Mutational analysis of a minibinder against an HTH arsR-type domain-containing protein

Target, an HTH arsR-type domain-containing protein from the Terrabacteria group: MHKKEASELFKVLGNEDRVKIMKMLYNRGNLTFSELLQIIGCDNAELANSLNILIGVDLVSYDGNEYSCNKDHLNELLSFIVTPCGCTR

Starting minibinder: SMKKHLKKLAKLLKKIAKSDNLQEILDYANEVLGEHYEVKDEAAKRPKFKKQAEAVNSGMLAFATALITKTDKEMKKAAKKFLKAVKKAIKKA

Predicted structure:
Amino acid sequence: MHKKEASELFKVLGNEDRVKIMKMLYNRGNLTFSELLQIIGCDNAELANSLNILIGVDLVSYDGNEYSCNKDHLNELLSFIVTPCGCTR
Amino acid sequence: SMKKHLKKLAKLLKKIAKSDNLQEILDYANEVLGEHYEVKDEAAKRPKFKKQAEAVNSGMLAFATALITKTDKEMKKAAKKFLKAVKKAIKKA
């Protein structure tokens, strides 16, 4: 069982704002904090917390201006769904 | 047993397909992930079940991908296709 990967995926799936952030960055490309704030419609503290959680699991990166989706890491997490049971944990 | 986990998957996917509340869908999806890994572990022990296991895995991947990256309509379509694969697997199990 891939508990670490499941835990990281759960942090995205556990909250609708985090899912919305992932969808925006995945589909629209890089966005600033202000742009995300306007799209998501939550307050500053809530957005900052959601972004910090996504950065913490390496699904989002920040370059000092814009946030971006780490698509390779997201695809890696999703790939563990189809990985044979390899007892790597 | 594997059949028990497959039946739980089917119940959860029906609830996801009917729900209009994204947070509720996400709560069910977390349970789907857990049940999927139980099915995967048990299916690995059954060579005759390989075709069904591959279809279930493919359905889960498409559903999880759609949940995170696609529209709610596309996600529900993926959930319904995943449910079809699960139902076929129940018949074989």

All structures and binding effects described here are computed predictions, not experimental observations.

1. A64→R/I68→P is predicted to reduce affinity sharply. In the starting design, binder A64 grazes target L78 and I81, and binder I68 rests against target L13 and L74. The mutant yields no reliable pose. Proline may disrupt helix 3, and arginine probably suits this nonpolar patch poorly.

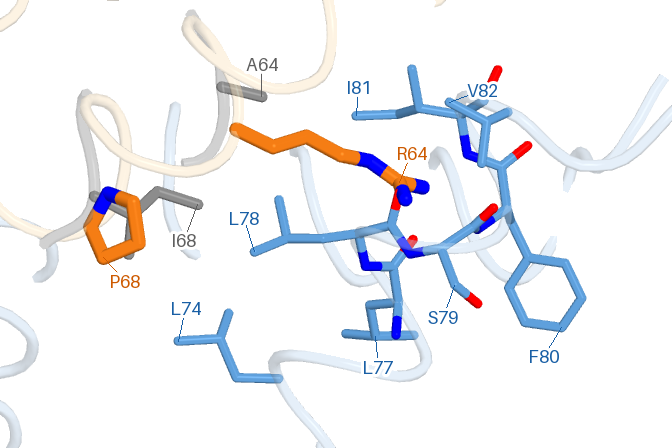
A64→R/I68→P overlaid on the starting pose near target L74, L78 and I81, with old side chains gray, new ones orange and target residues blue. The close-ups each come from a single predicted structure, whose polar contacts are dashed; only those that persist from model to model count as bonds in the text.

2. The calculations indicate that L67→F/I68→V strongly disfavors complex formation. Both helix 3 positions keep their partners, target L13 and, for position 68, also L74. However, binder Q23 loses its hydrogen bonds to the backbone of target G14 and E16, suggesting that the reshaped side chains shift neighboring helix 2.

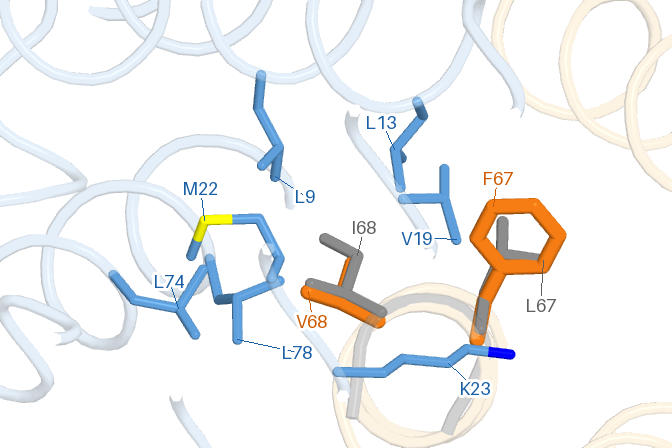
L67→F/I68→V with target L13 and L74.

3. Predicted binding of L26→I parallels that of the incumbent, the best design so far. This helix 2 residue still meets target L13, E16 and V19, and exchanges N15 for G14. The site appears to accept either aliphatic isomer, and leucine is retained.

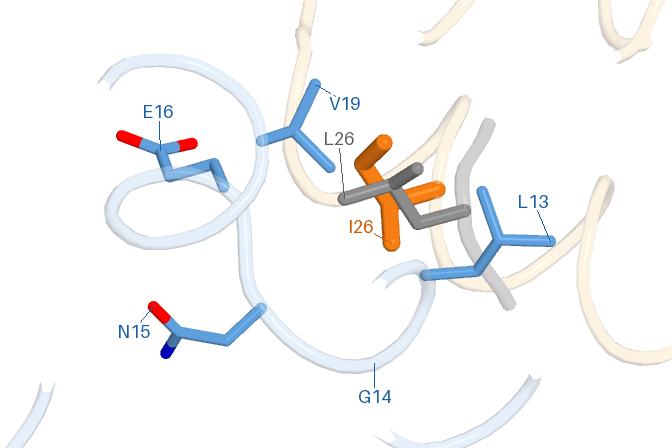
L26→I with target L13, G14, N15, E16 and V19.

4. L22→V/Q23→M is expected to lower affinity substantially. Both helix 2 residues still touch target E16, but methionine cannot reproduce the glutamine's hydrogen bonds to the backbone of target G14 and E16. That loss is a plausible cause, although a contribution from valine cannot be excluded.

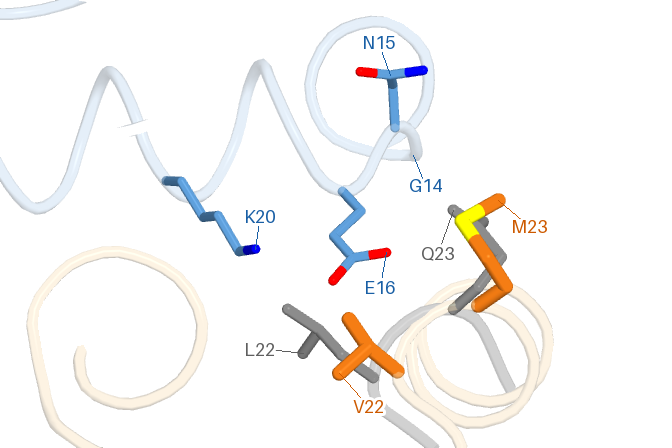
L22→V/Q23→M with target G14, N15, E16 and K20.

5. In the calculations, D27→N/K70→G favors complex formation, and this mutant becomes the incumbent. Binder D27 has no stable partner, whereas the asparagine brushes target G14. Loop position 70 keeps its backbone hydrogen bond to target K23, and binder N30 gains one to the backbone of target F10. Removing like charges near target E16 and K23 may help, but neither mutation is tested alone.

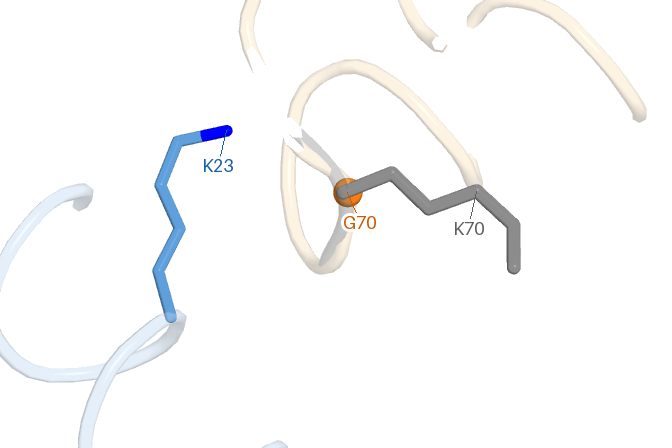
K70→G with target K23.

6. Modelled binding of L26→F/Y37→M falls far below that of the incumbent. Binder F26 gives up target N15 and E16 while gaining L13. Further along helix 2, M37 loses the tyrosine's contact with target A6 and its hydrogen bond to the backbone of target F80. Binder Q23 and N30 also lose hydrogen bonds, perhaps because the bulkier F26 displaces the helix.

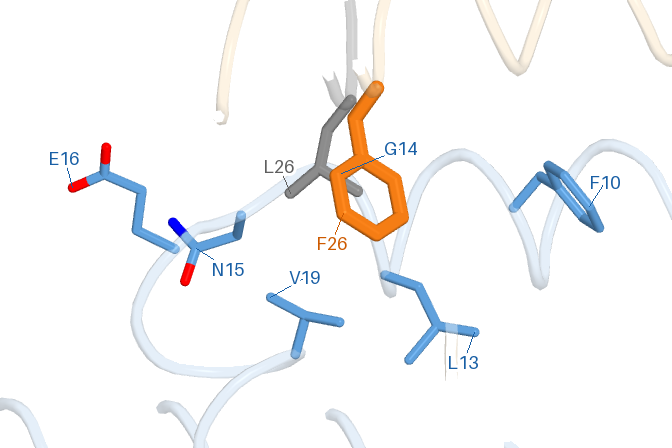
L26→F with target L13, G14, N15, E16 and V19.

7. A64→I/L67→V is predicted to be affinity-reducing. Binder position 64 moves from target F10 to L78 and I81, while V67 adds target L13 and keeps its backbone bond to target K23. Binder A29 and N30 lose contacts with target F10, so the added hydrophobic bulk at 64 may reseat the binder less favorably.

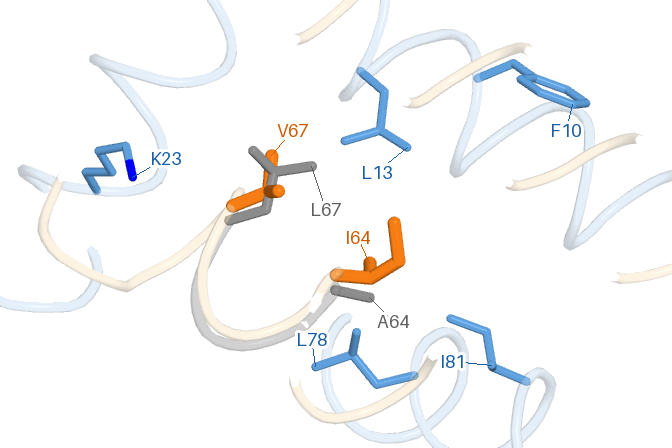
A64→I/L67→V with target F10, L13, K23, L78 and I81.

8. Q23→M/M60→L is computed to disfavor the complex strongly. Binder M23 only grazes target E16, again without the backbone hydrogen bonds. In helix 3, L60 keeps target I81 but trades F10 for V82. The shared Q23→M in mutants 4 and 8 casts suspicion on losing the amide, without isolating its effect.

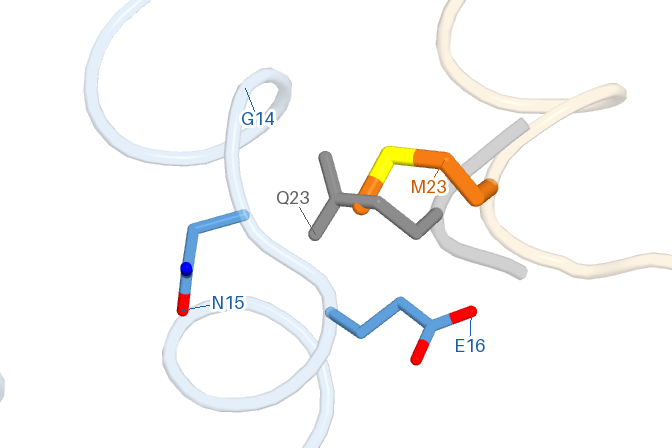
Q23→M with target G14, N15 and E16.

9. N57→A/M60→W greatly underperforms the incumbent in predicted binding. Binder position 57 still touches target V82, and position 60 still touches target F10 and I81, so direct contacts explain little. Binder N30 loses its bond to target F10, and binder L33 and Y37 leave target A6, possibly because the large indole pushes helix 2 aside.

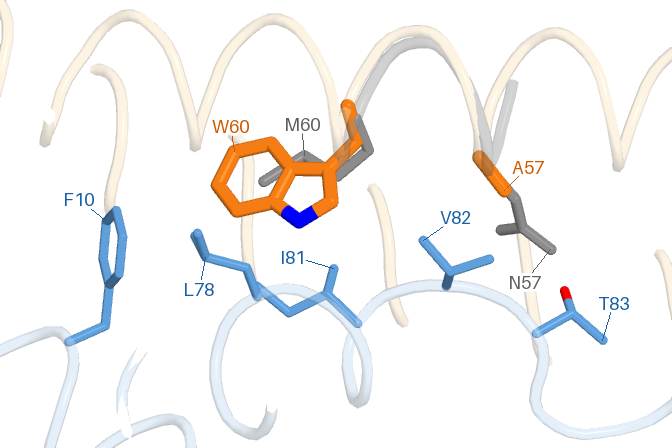
N57→A/M60→W with target F10, I81 and V82.

10. L22→M/N30→Q is expected to be affinity-neutral and is not kept. Binder M22 retains target E16 but loses K20. Binder Q30 preserves both the packing against target F10 and the hydrogen bond to its backbone, so the longer amide seems able to serve the same role here.

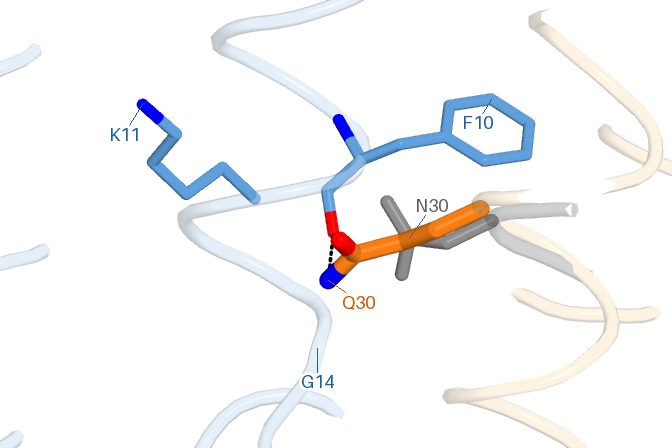
N30→Q with target F10, K11 and G14.

11. The calculations indicate that Y37→F favors binding, and it is carried forward alongside D27→N/K70→G. The ring stays against target K3 and A6, and packing against target F80 replaces the hydrogen bond to that residue's backbone. Binder N30 gains a bond to the backbone of target K11, and binder L33 moves from target A6 and S7 to I81. The hydroxyl is thus dispensable, and its removal may let helix 2 settle better.

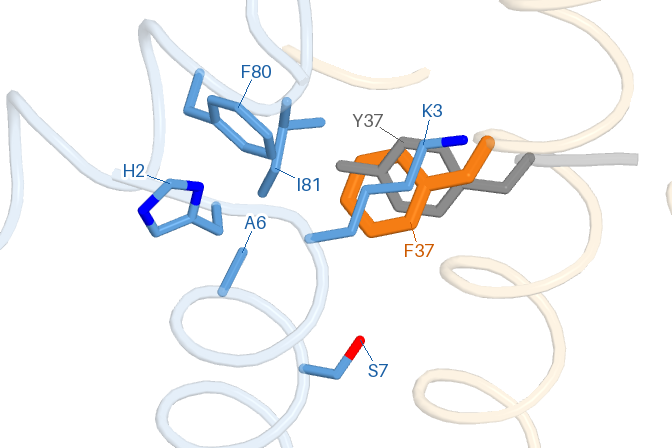
Y37→F with target K3, A6 and F80.

12. Predicted binding of L22→F is comparable to the incumbent's, and leucine stays. The ring keeps target E16 and additionally reaches V19, while binder L67 loses its backbone bond to target K23. Extra hydrophobic surface at this position appears to bring no net benefit.

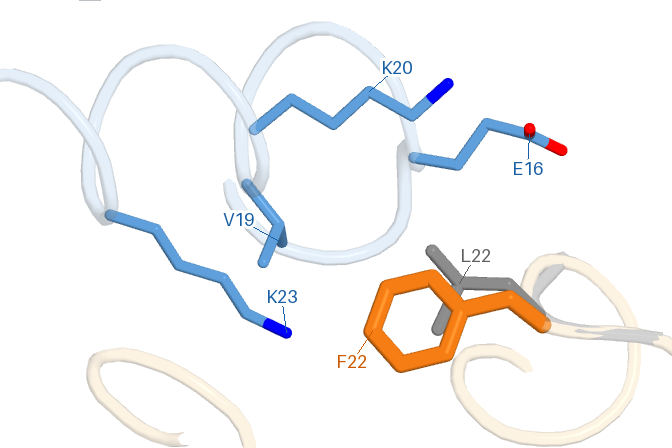
L22→F with target E16, V19, K20 and K23.

13. L61→I/A64→S is predicted to cause a large drop in affinity. Binder I61 adds target L78 to its contact with V82, and binder S64 remains against target F10. The contacts do not explain the result. A hydroxyl in nonpolar surroundings may be costly, and both new residues favor helices less than those they replace.

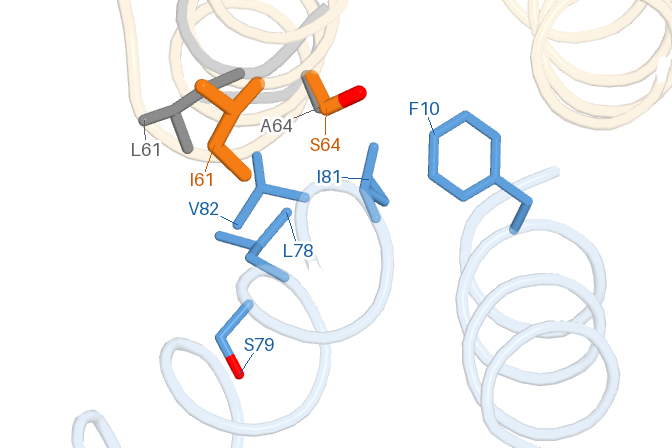
L61→I/A64→S with target F10, L78 and V82.

14. By computation, Q23→E strongly disfavors complex formation. Binder E23 loses the hydrogen bonds to the backbone of target G14 and E16, keeping only a faint contact with E16. Glutamate resembles glutamine in shape but lacks its hydrogen-bond donor and brings negative charge toward an acidic residue. This single mutation supports the inference from mutants 4 and 8 that the amide matters.

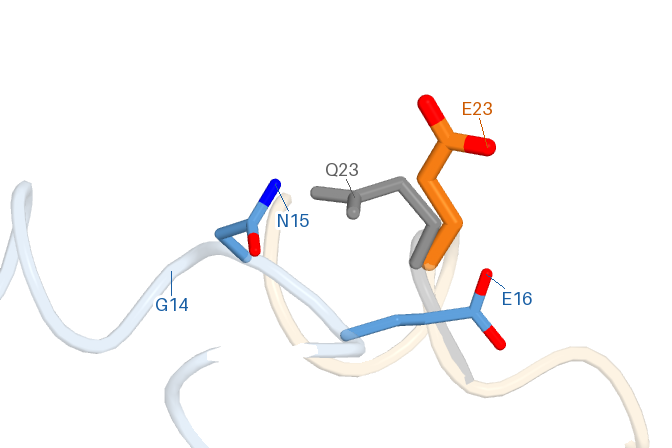
Q23→E with target G14, N15 and E16.

15. N57→L roughly matches the incumbent in modelled binding and is not adopted. Leucine, like asparagine, lies against target V82, and no other contact changes. This helix 3 position appears indifferent to polarity at this side-chain size.

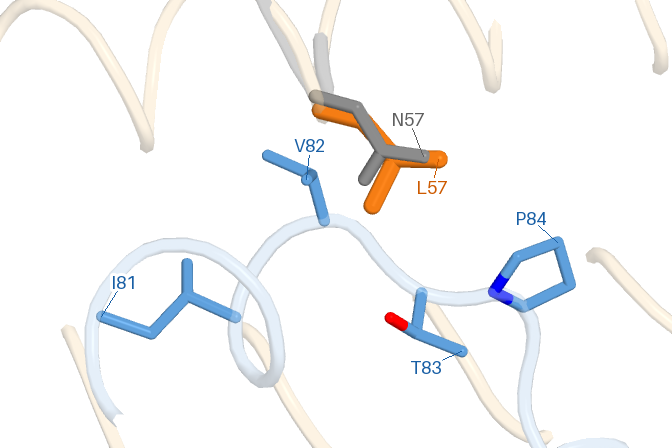
N57→L with target I81, V82, T83 and P84.

16. N30→Q/T69→E is expected to reduce affinity markedly. Binder Q30 keeps contact with target K11 but loses F10 and the hydrogen bonds to both backbones. Binder E69 gains a hydrogen bond to target Y26, but its backbone no longer bonds to target N27. Because N30→Q is tolerated in mutant 10, T69→E is suspect, although glutamine may also fit less well now that F37 is present.

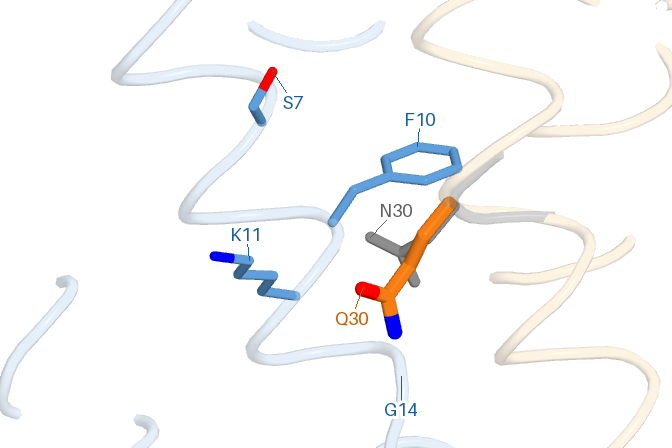
N30→Q with target F10, K11 and G14.

17. The calculations indicate that N57→Y/M60→L disfavors binding. Binder Y57 extends from target V82 to P84, and binder L60 keeps target I81, but binder N30 loses its packing against target F10 and its contacts with K11. As in mutants 8 and 9, replacing M60 accompanies poorer predicted binding, though never as the sole mutation.

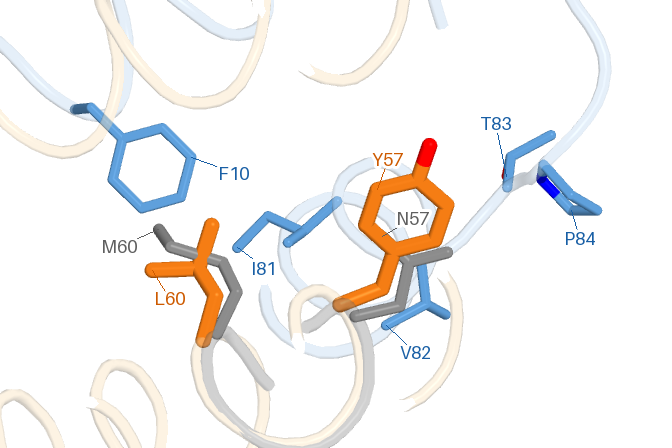
N57→Y/M60→L with target F10, I81, V82 and P84.

The best design overall is mutant 11, which carries D27→N/Y37→F/K70→G. It has a confidently modelled interface and is predicted to bind far better than the starting design.

Final minibinder: SMKKHLKKLAKLLKKIAKSDNLQEILNYANEVLGEHFEVKDEAAKRPKFKKQAEAVNSGMLAFATALITGTDKEMKKAAKKFLKAVKKAIKKA

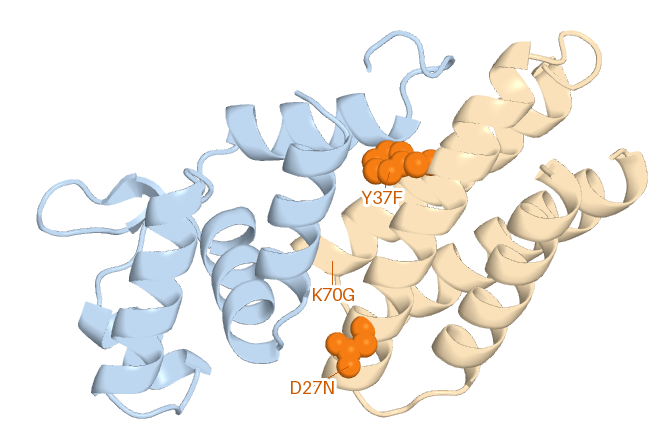
The final complex, with the target pale blue, the binder pale orange and side chains that differ from the start as orange spheres.

For this target, the predictions favor a binder that combines backbone-directed hydrogen bonds with closely fitted nonpolar packing. In binder helix 2, the clearest preferences are glutamine at 23, bonding to target G14 and E16, and phenylalanine over tyrosine at 37, against target K3, A6 and F80. An amide at binder position 30, bonding to target F10 and K11, and an aliphatic residue at 26 also suit the models. Binder H36 and K40 bond to the backbone around target I81 but remain untested.

In binder helix 3, the predictions favor keeping M60, L61, a small A64, L67 and I68 against target F10, L13, L74, I81 and V82, with T69 beside target Y26 and N27. This evidence comes from paired mutations, as does the support for binder N27 and G70. Binder positions 22 and 57 tolerate some substitutions without predicted gain. The calculations argue against glutamate or methionine at binder position 23 and, less conclusively, against proline in helix 3, added bulk at 26, 60, 64 or 67, polarity at 64, and glutamate at 69.